The target is a sterol-binding protein from Alphaproteobacteria.

Target sequence: MSVDAIAAGIKDKVASSGFDSSIKFDCGDDGILVIDGTEVSTTDKEADCTISVALEDLQAIIDGDLNPTAAFMQGKVKVDGDMSVAMKLGEII

Starting minibinder sequence: SSEEMKKKLDELEKLAKEKVSPEAAEKLKKLIDKAKEKIKHPKKKYIENVDELKEKIKGYKPGEDDDDEKAIIFKIILLLIAIIIQYN

Predicted complex (target, then binder):
């Protein structure tokens, strides 16, 4: 699964609900996903919350093959910024 | 089973209410409720992931470091978002 495929899967919900903050998933060489307002973009920009994770690790977490706690302990996931932003994202998607 | 997962998410909510601020607990409840609505056929690995997180939260002592509370909250958020995305 690519960053573009993830973006496509949530785009309609973000557009219709709107997001009052901005959050970025930084997958390194595989791309960047930014959710800001009503837009889902793959173009890098500043965000209120940045989650750094390799795309394969993000996919494994989504699929249930990688425990998020283990990912943090192994240094695979890094969070910068306001974590309440991530909570708001879960409410709209 | 979905019933088993919903039970474990209820237990996670209870633990969160004991361990984090009331404001954070209320926001986490909204996410937990949404995840419970979307779960139909949870993978065994998801159930194991929730159990492991519950054990980590049980060991957390409230009122120590704000950074420790933030880490616990984020781990819960990431798990819930993964569930919501998977079953969306």
């Amino acid at each position: 699964m690519s960053v573009d495929a993830i973006a496509a899967g949530i785009k309609d919900k973000v557009a219709s609900s709107g997001f009052d903050s901005s959050i970025k998933f930084d997958c390194g060489d595989d791309g960047i996903l930014v959710i800001d307002g009503t837009e889902v973009s793959t173009t890098d920009k500043e965000a209120d919350c940045t989650i750094s994770v390799a795309l394969e690790d993000l996919q494994a977490i989504i699929d249930g093959d990688l425990n998020p706690t283990a990912a943090f302990m192994q240094g695979k996931v890094k969070v910068d910024g306001d974590m309440s932003v991530a909570m708001k994202l879960g409410e709209i998607i | 089973s979905s019933e088993e997962m919903k039970k474990k998410l209820d237990e996670l909510e209870k633990l969160a209410k004991e361990k984090v601020s009331p404001e954070a607990a209320e926001k986490l409840k909204k996410l937990i409720d949404k995840a419970k609505e979307k779960i139909k056929h949870p993978k065994k690995k998801y159930i194991e992931n929730v159990d492991e997180l519950k054990e980590k939260i049980k060991g957390y002592k409230p009122g120590e470091d704000d950074d420790d509370e933030k880490a616990i909250i984020f781990k819960i958020i990431l798990l819930l978002i993964a569930i919501i995305i998977q079953y969306n």

Every structure and outcome here reflects how a prediction model sees the interface, and none comes from a laboratory measurement.

The first variant, K34S/I77G, is predicted to bind worse than the starting design, which serves as the template. Neither has a reliable pose, so contacts cannot explain the difference. The changes shorten a side chain in binder helix 2 and put glycine, a poor helix former, into helix 4.

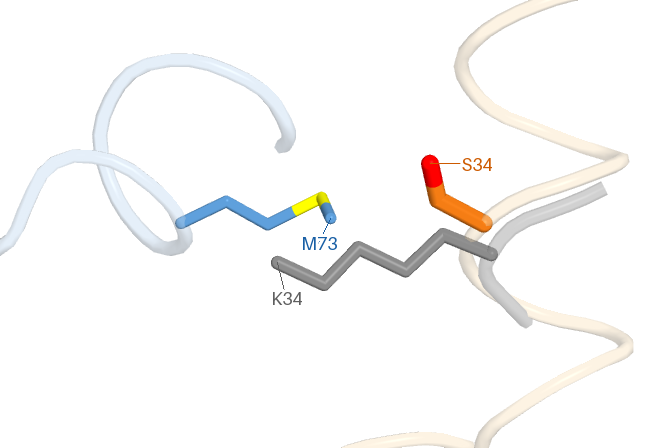
K34S near target M73, with the old binder laid onto the new pose; old side chains are gray, new ones orange and target residues blue. Each close-up shows one of several predicted models, with close polar atoms joined by dashes; the text goes by what most predictions agree on, which may be fewer bonds.

K43H/I84T is also predicted to bind worse. It alters a binder loop and makes a helix 4 position more polar, but with no dependable placement before or after, the cause stays open.

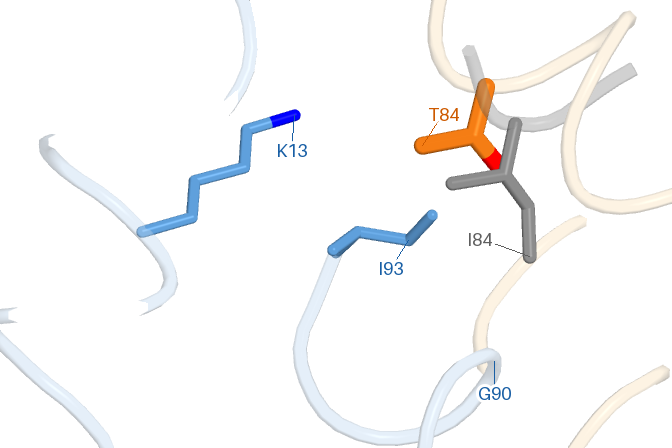
I84T with target K13, G90 and I93.

With K56S/Q86F, predicted binding is about the same, and the template stays. Contacts do emerge: S56 in binder helix 3 grazes target T69, while F86 in helix 4 rests against target I6 and I62.

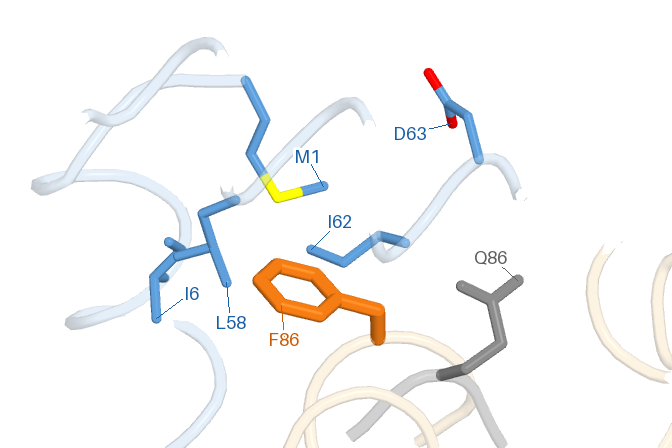
Q86F with target I6, L58, I62 and D63.

K30L/Q86H likewise leaves predicted binding about level. L30 in binder helix 2 leans on target E91, and H86 packs against target I62 and hydrogen-bonds to its backbone. These contacts bring no clear advantage, and neither change is kept.

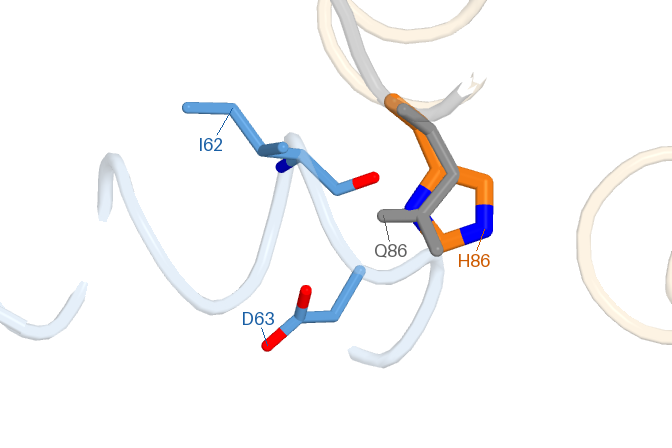
Q86H with target I62 and D63.

For Y46A/E48T, the prediction is worse binding. Binder helix 3 gives up an aromatic ring and a negative charge, but neither variant nor template docks convincingly enough to show which matters.

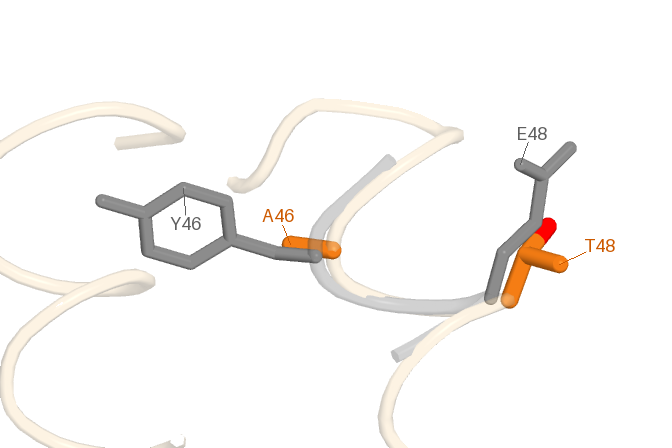
Y46A/E48T, with the old binder laid onto the new pose and no target residue close enough to draw.

E52N/K70R is predicted to bind better and becomes the template. The binder now has a credible pose. N52 in helix 3 brushes target N67, while R70 in helix 4 packs against target M83 and hydrogen-bonds to the backbone of target G81. Arginine's long reach may suit that loop, though either change could be responsible.

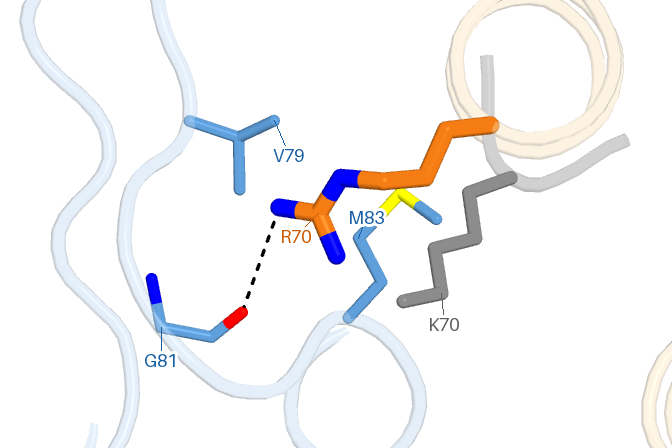
K70R with target V79, G81 and M83.

I73F/L78P is predicted to bind far worse. In the template, binder I73 lies against target M83, and binder L78 against target P68 and V77; the variant has no reliable pose. Proline lacks the backbone NH that a helix needs and may distort helix 4, although the bulkier F73 could also contribute.

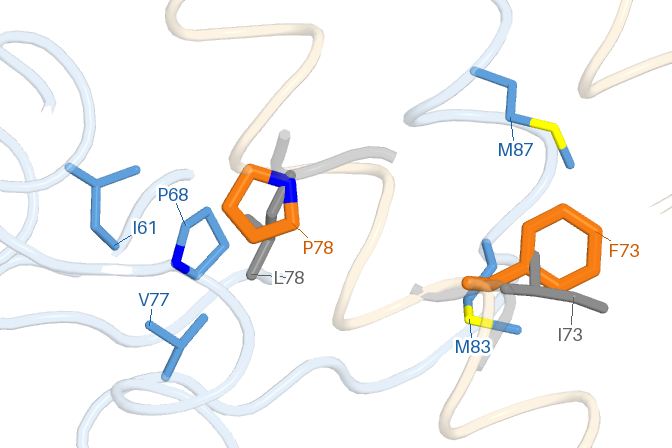
L78P/I73F laid onto the earlier design's pose, with target I61, P68, V77, M83 and M87.

Y46F/R70K makes little difference to predicted binding and is not adopted. Binder F46 still packs against target D63 and G64 but loses tyrosine's hydrogen bond to the target I62 backbone. Binder K70 keeps target M83 but loses the bond to G81. Elsewhere, binder N49 drops its bond to target N67, while binder K45 and N88 gain packing on target D65 and K13. The lost bonds appear dispensable or compensated here.

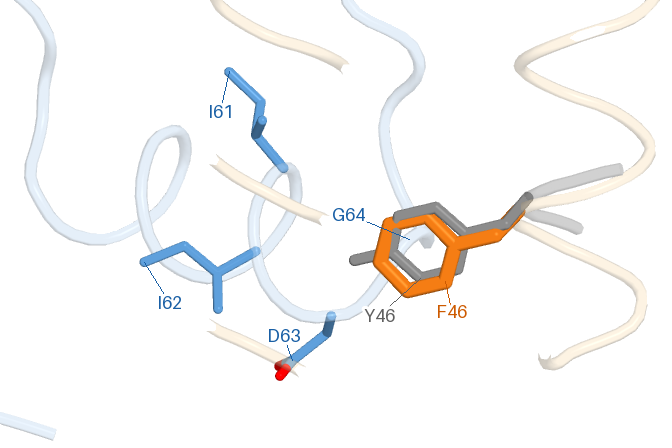
Y46F with target I61, I62, D63 and G64.

With L28I/K45R, the design is predicted to bind much worse. The template's L28, in helix 2, contacts target M87, and its K45, in helix 3, touches target G64 and forms a salt bridge with target D65. The changes preserve hydrophobicity and charge, yet the pose becomes uncertain, suggesting that shape matters at one or both sites.

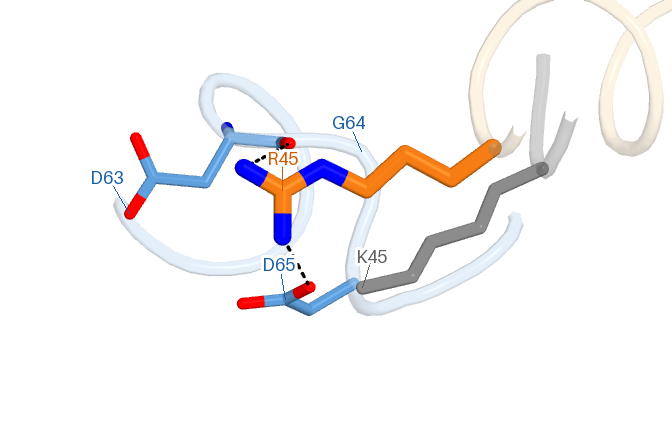
K45R with target D63, G64 and D65.

L28F/N88M is predicted to bind worse, again without a dependable pose. Binder N88, at the chain's end, only skims target K13 and I93 in the template. Both variants that replace L28 lose ground, hinting that leucine fits target M87 well, but neither tests it alone.

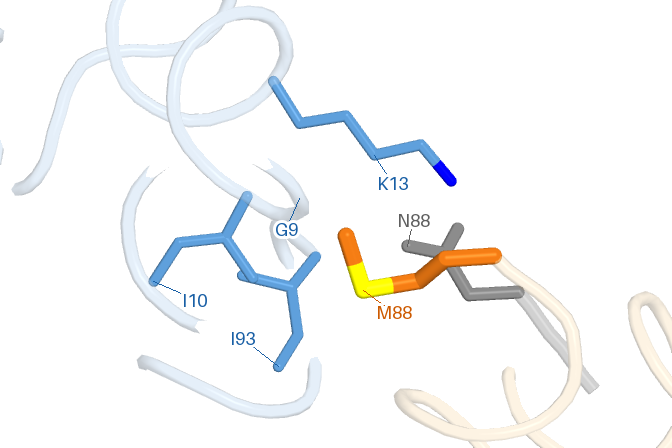
N88M with target G9, I10, K13 and I93.

Next comes A24Y/I77F, which is predicted to bind better and is carried forward. Binder A24 has no steady contact, whereas Y24 reaches from helix 2 to target S84 and M87. In helix 4, F77 keeps isoleucine's contacts with target A86 and M87 but gives up M83. Binder L31 gains target E91 as binder K30 leaves it, binder I73 gains target M87, and binder K34 bonds to the target G90 backbone. Aromatic rings pack well against methionine, so fuller burial of target M87 is a plausible explanation.

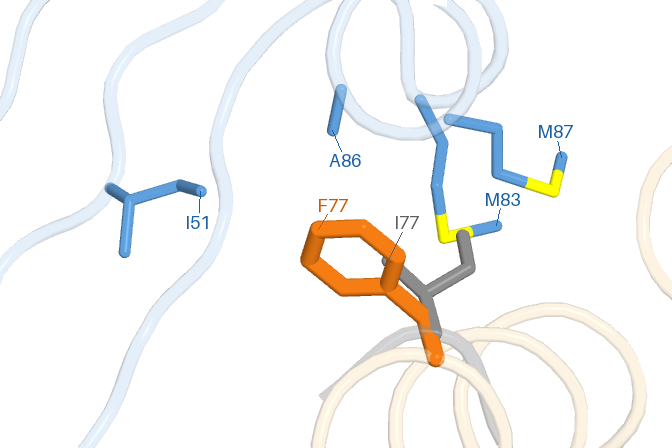
I77F with target I51, M83, A86 and M87.

L31D/I73V is predicted to bind far worse, and the pose is no longer trustworthy. Binder L31 normally covers target M87, G90 and E91, while binder I73 spans target M83 and M87. Aspartate would put a negative charge beside a methionine and a glutamate, probably a poor match, and valine offers less reach.

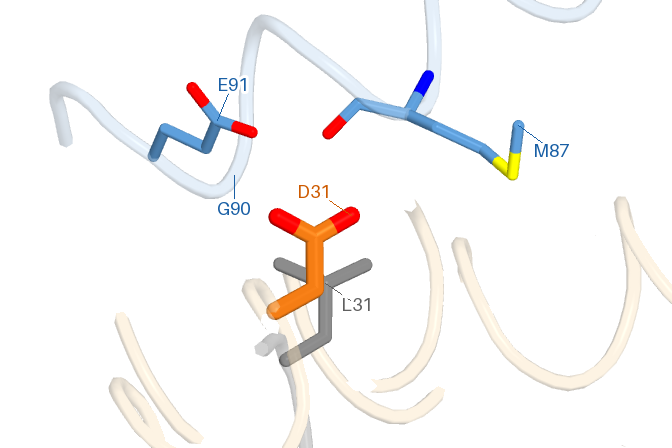
L31D with target M87, G90 and E91.

For I73R/F74H, predicted binding is also much worse, with no settled pose. Binder F74 sits among target I51, F72, V77, V79 and M83, next to the methionine patch that binder I73 covers. Charged or polar groups would likely shed water here without finding good partners in return.

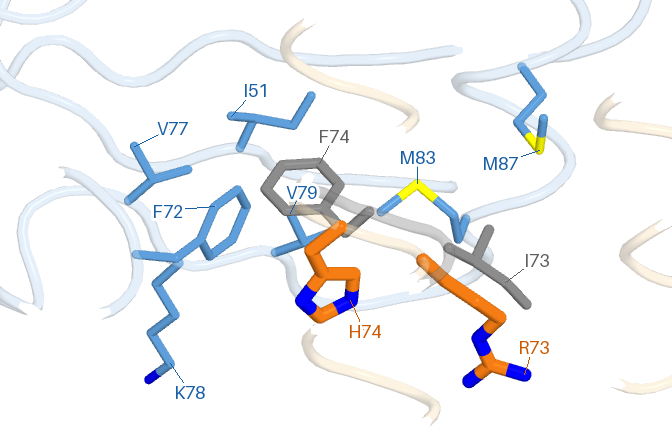
F74H/I73R with target I51, F72, V77, K78, V79, M83 and M87.

N52V/K75I is predicted to bind better, so it takes over as the template. Binder position 52 trades a hydrogen bond to target N67 for packing against N67 and T69. In helix 4, I75 retains lysine's contacts with target T69 and F72 and adds P68, which binder L79 releases. Binder Y24 and F74 also pick up target M83 and K78, respectively. This largely nonpolar surface may prefer compact hydrophobic side chains, though the two effects cannot be separated.

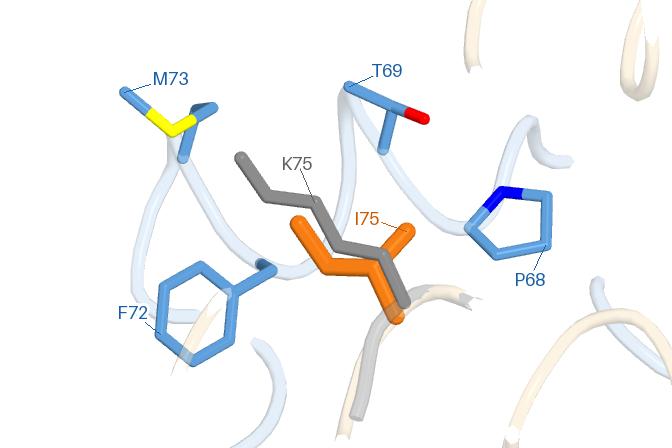
K75I with target P68, T69, F72 and M73.

Y46H/F74L is predicted to bind about as well as the template, which is retained. Binder H46 bonds to the backbones of target I62 and G64 but stops packing on D63. Binder L74 keeps target F72, V77, K78 and V79 while losing I51 and M83. Binder F77 takes up target I51, binder A82 meets target I62, and binder N49 bonds to the target G64 backbone, perhaps offsetting the smaller side chains.

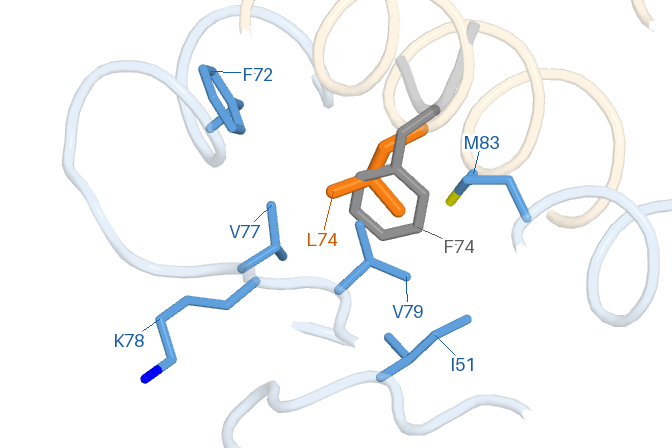
F74L with target I51, F72, V77, K78, V79 and M83.

With L53V/Q86K, the binder is predicted to bind better, and both changes enter the template. Position 53 in helix 3 stays marginal, grazing target T69 before and both N67 and T69 afterwards. Binder Q86 only brushes target I62 and D63, whereas K86 forms a salt bridge with D63. Binder N49 gains backbone hydrogen bonds involving target G64 and N67, and binder L79 returns to target P68. The charge pair is an attractive explanation, but it is not tested alone.

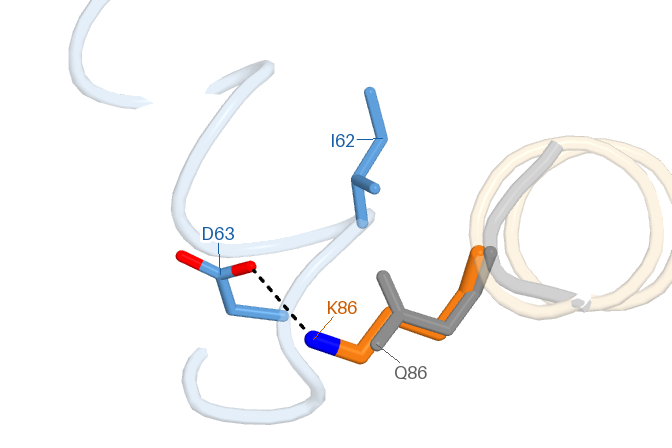
Q86K with target I62 and D63.

L31I/Y46H is predicted to bind far worse. The template sets L31 against target M87, G90 and E91, and Y46 along target I62, D63 and G64; the variant cannot be placed reliably. Y46H was tolerated alongside F74L, so suspicion falls on isoleucine, whose branch near the backbone may fit poorly. The background differs, however, so this remains an inference.

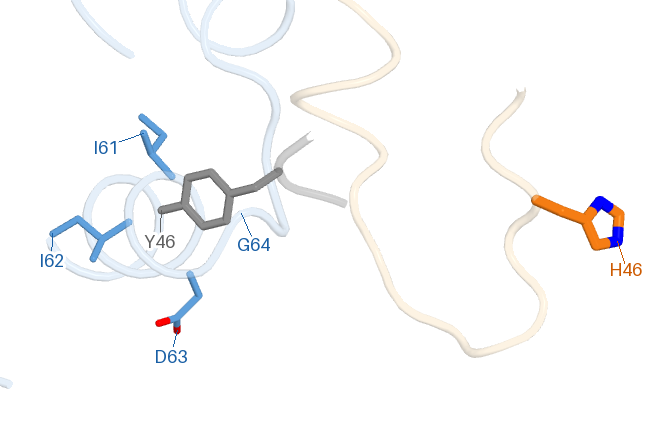
Y46H laid onto the earlier design's pose, with target I61, I62, D63 and G64.

The best design overall carries A24Y/E52V/L53V/K70R/K75I/I77F/Q86K. It has a confidently modelled interface and is predicted to bind far better than the start.

Final sequence: SSEEMKKKLDELEKLAKEKVSPEYAEKLKKLIDKAKEKIKHPKKKYIENVDVVKEKIKGYKPGEDDDDERAIIFIIFLLLIAIIIKYN

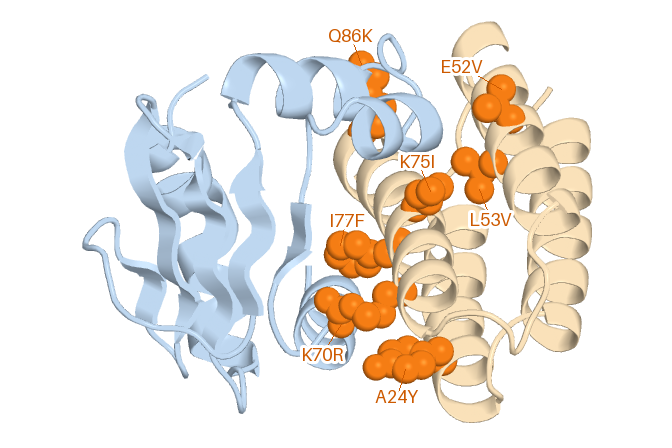
The final complex, with the target pale blue, the binder pale orange and side chains that differ from the start as orange spheres.

The predictions favor a broad nonpolar face centered on binder helix 4. Position 74 suits phenylalanine, with leucine apparently tolerated, against target F72, V77 and V79. Binder I75, L78 and L79 cover target P68, while I81, A82 and I85 extend the face to target I61, I62 and I93. Around target M87, the favored arrangement has aromatic rings at binder positions 24 and 77, leucines at 28 and 31, and isoleucine at 73.

At the rim, the predictions favor lysines at binder positions 45 and 86, opposite target D65 and D63, and valine at 52 against target N67. Binder K34, Y46, N49 and R70 supply hydrogen bonds to the target backbone, although those from 46 and 70 seem negotiable. Since changes come in pairs, the warnings are provisional: avoid proline or glycine within helix 4, charged or polar side chains at binder positions 31, 73 and 74, and even conservative replacements for the leucines facing target M87.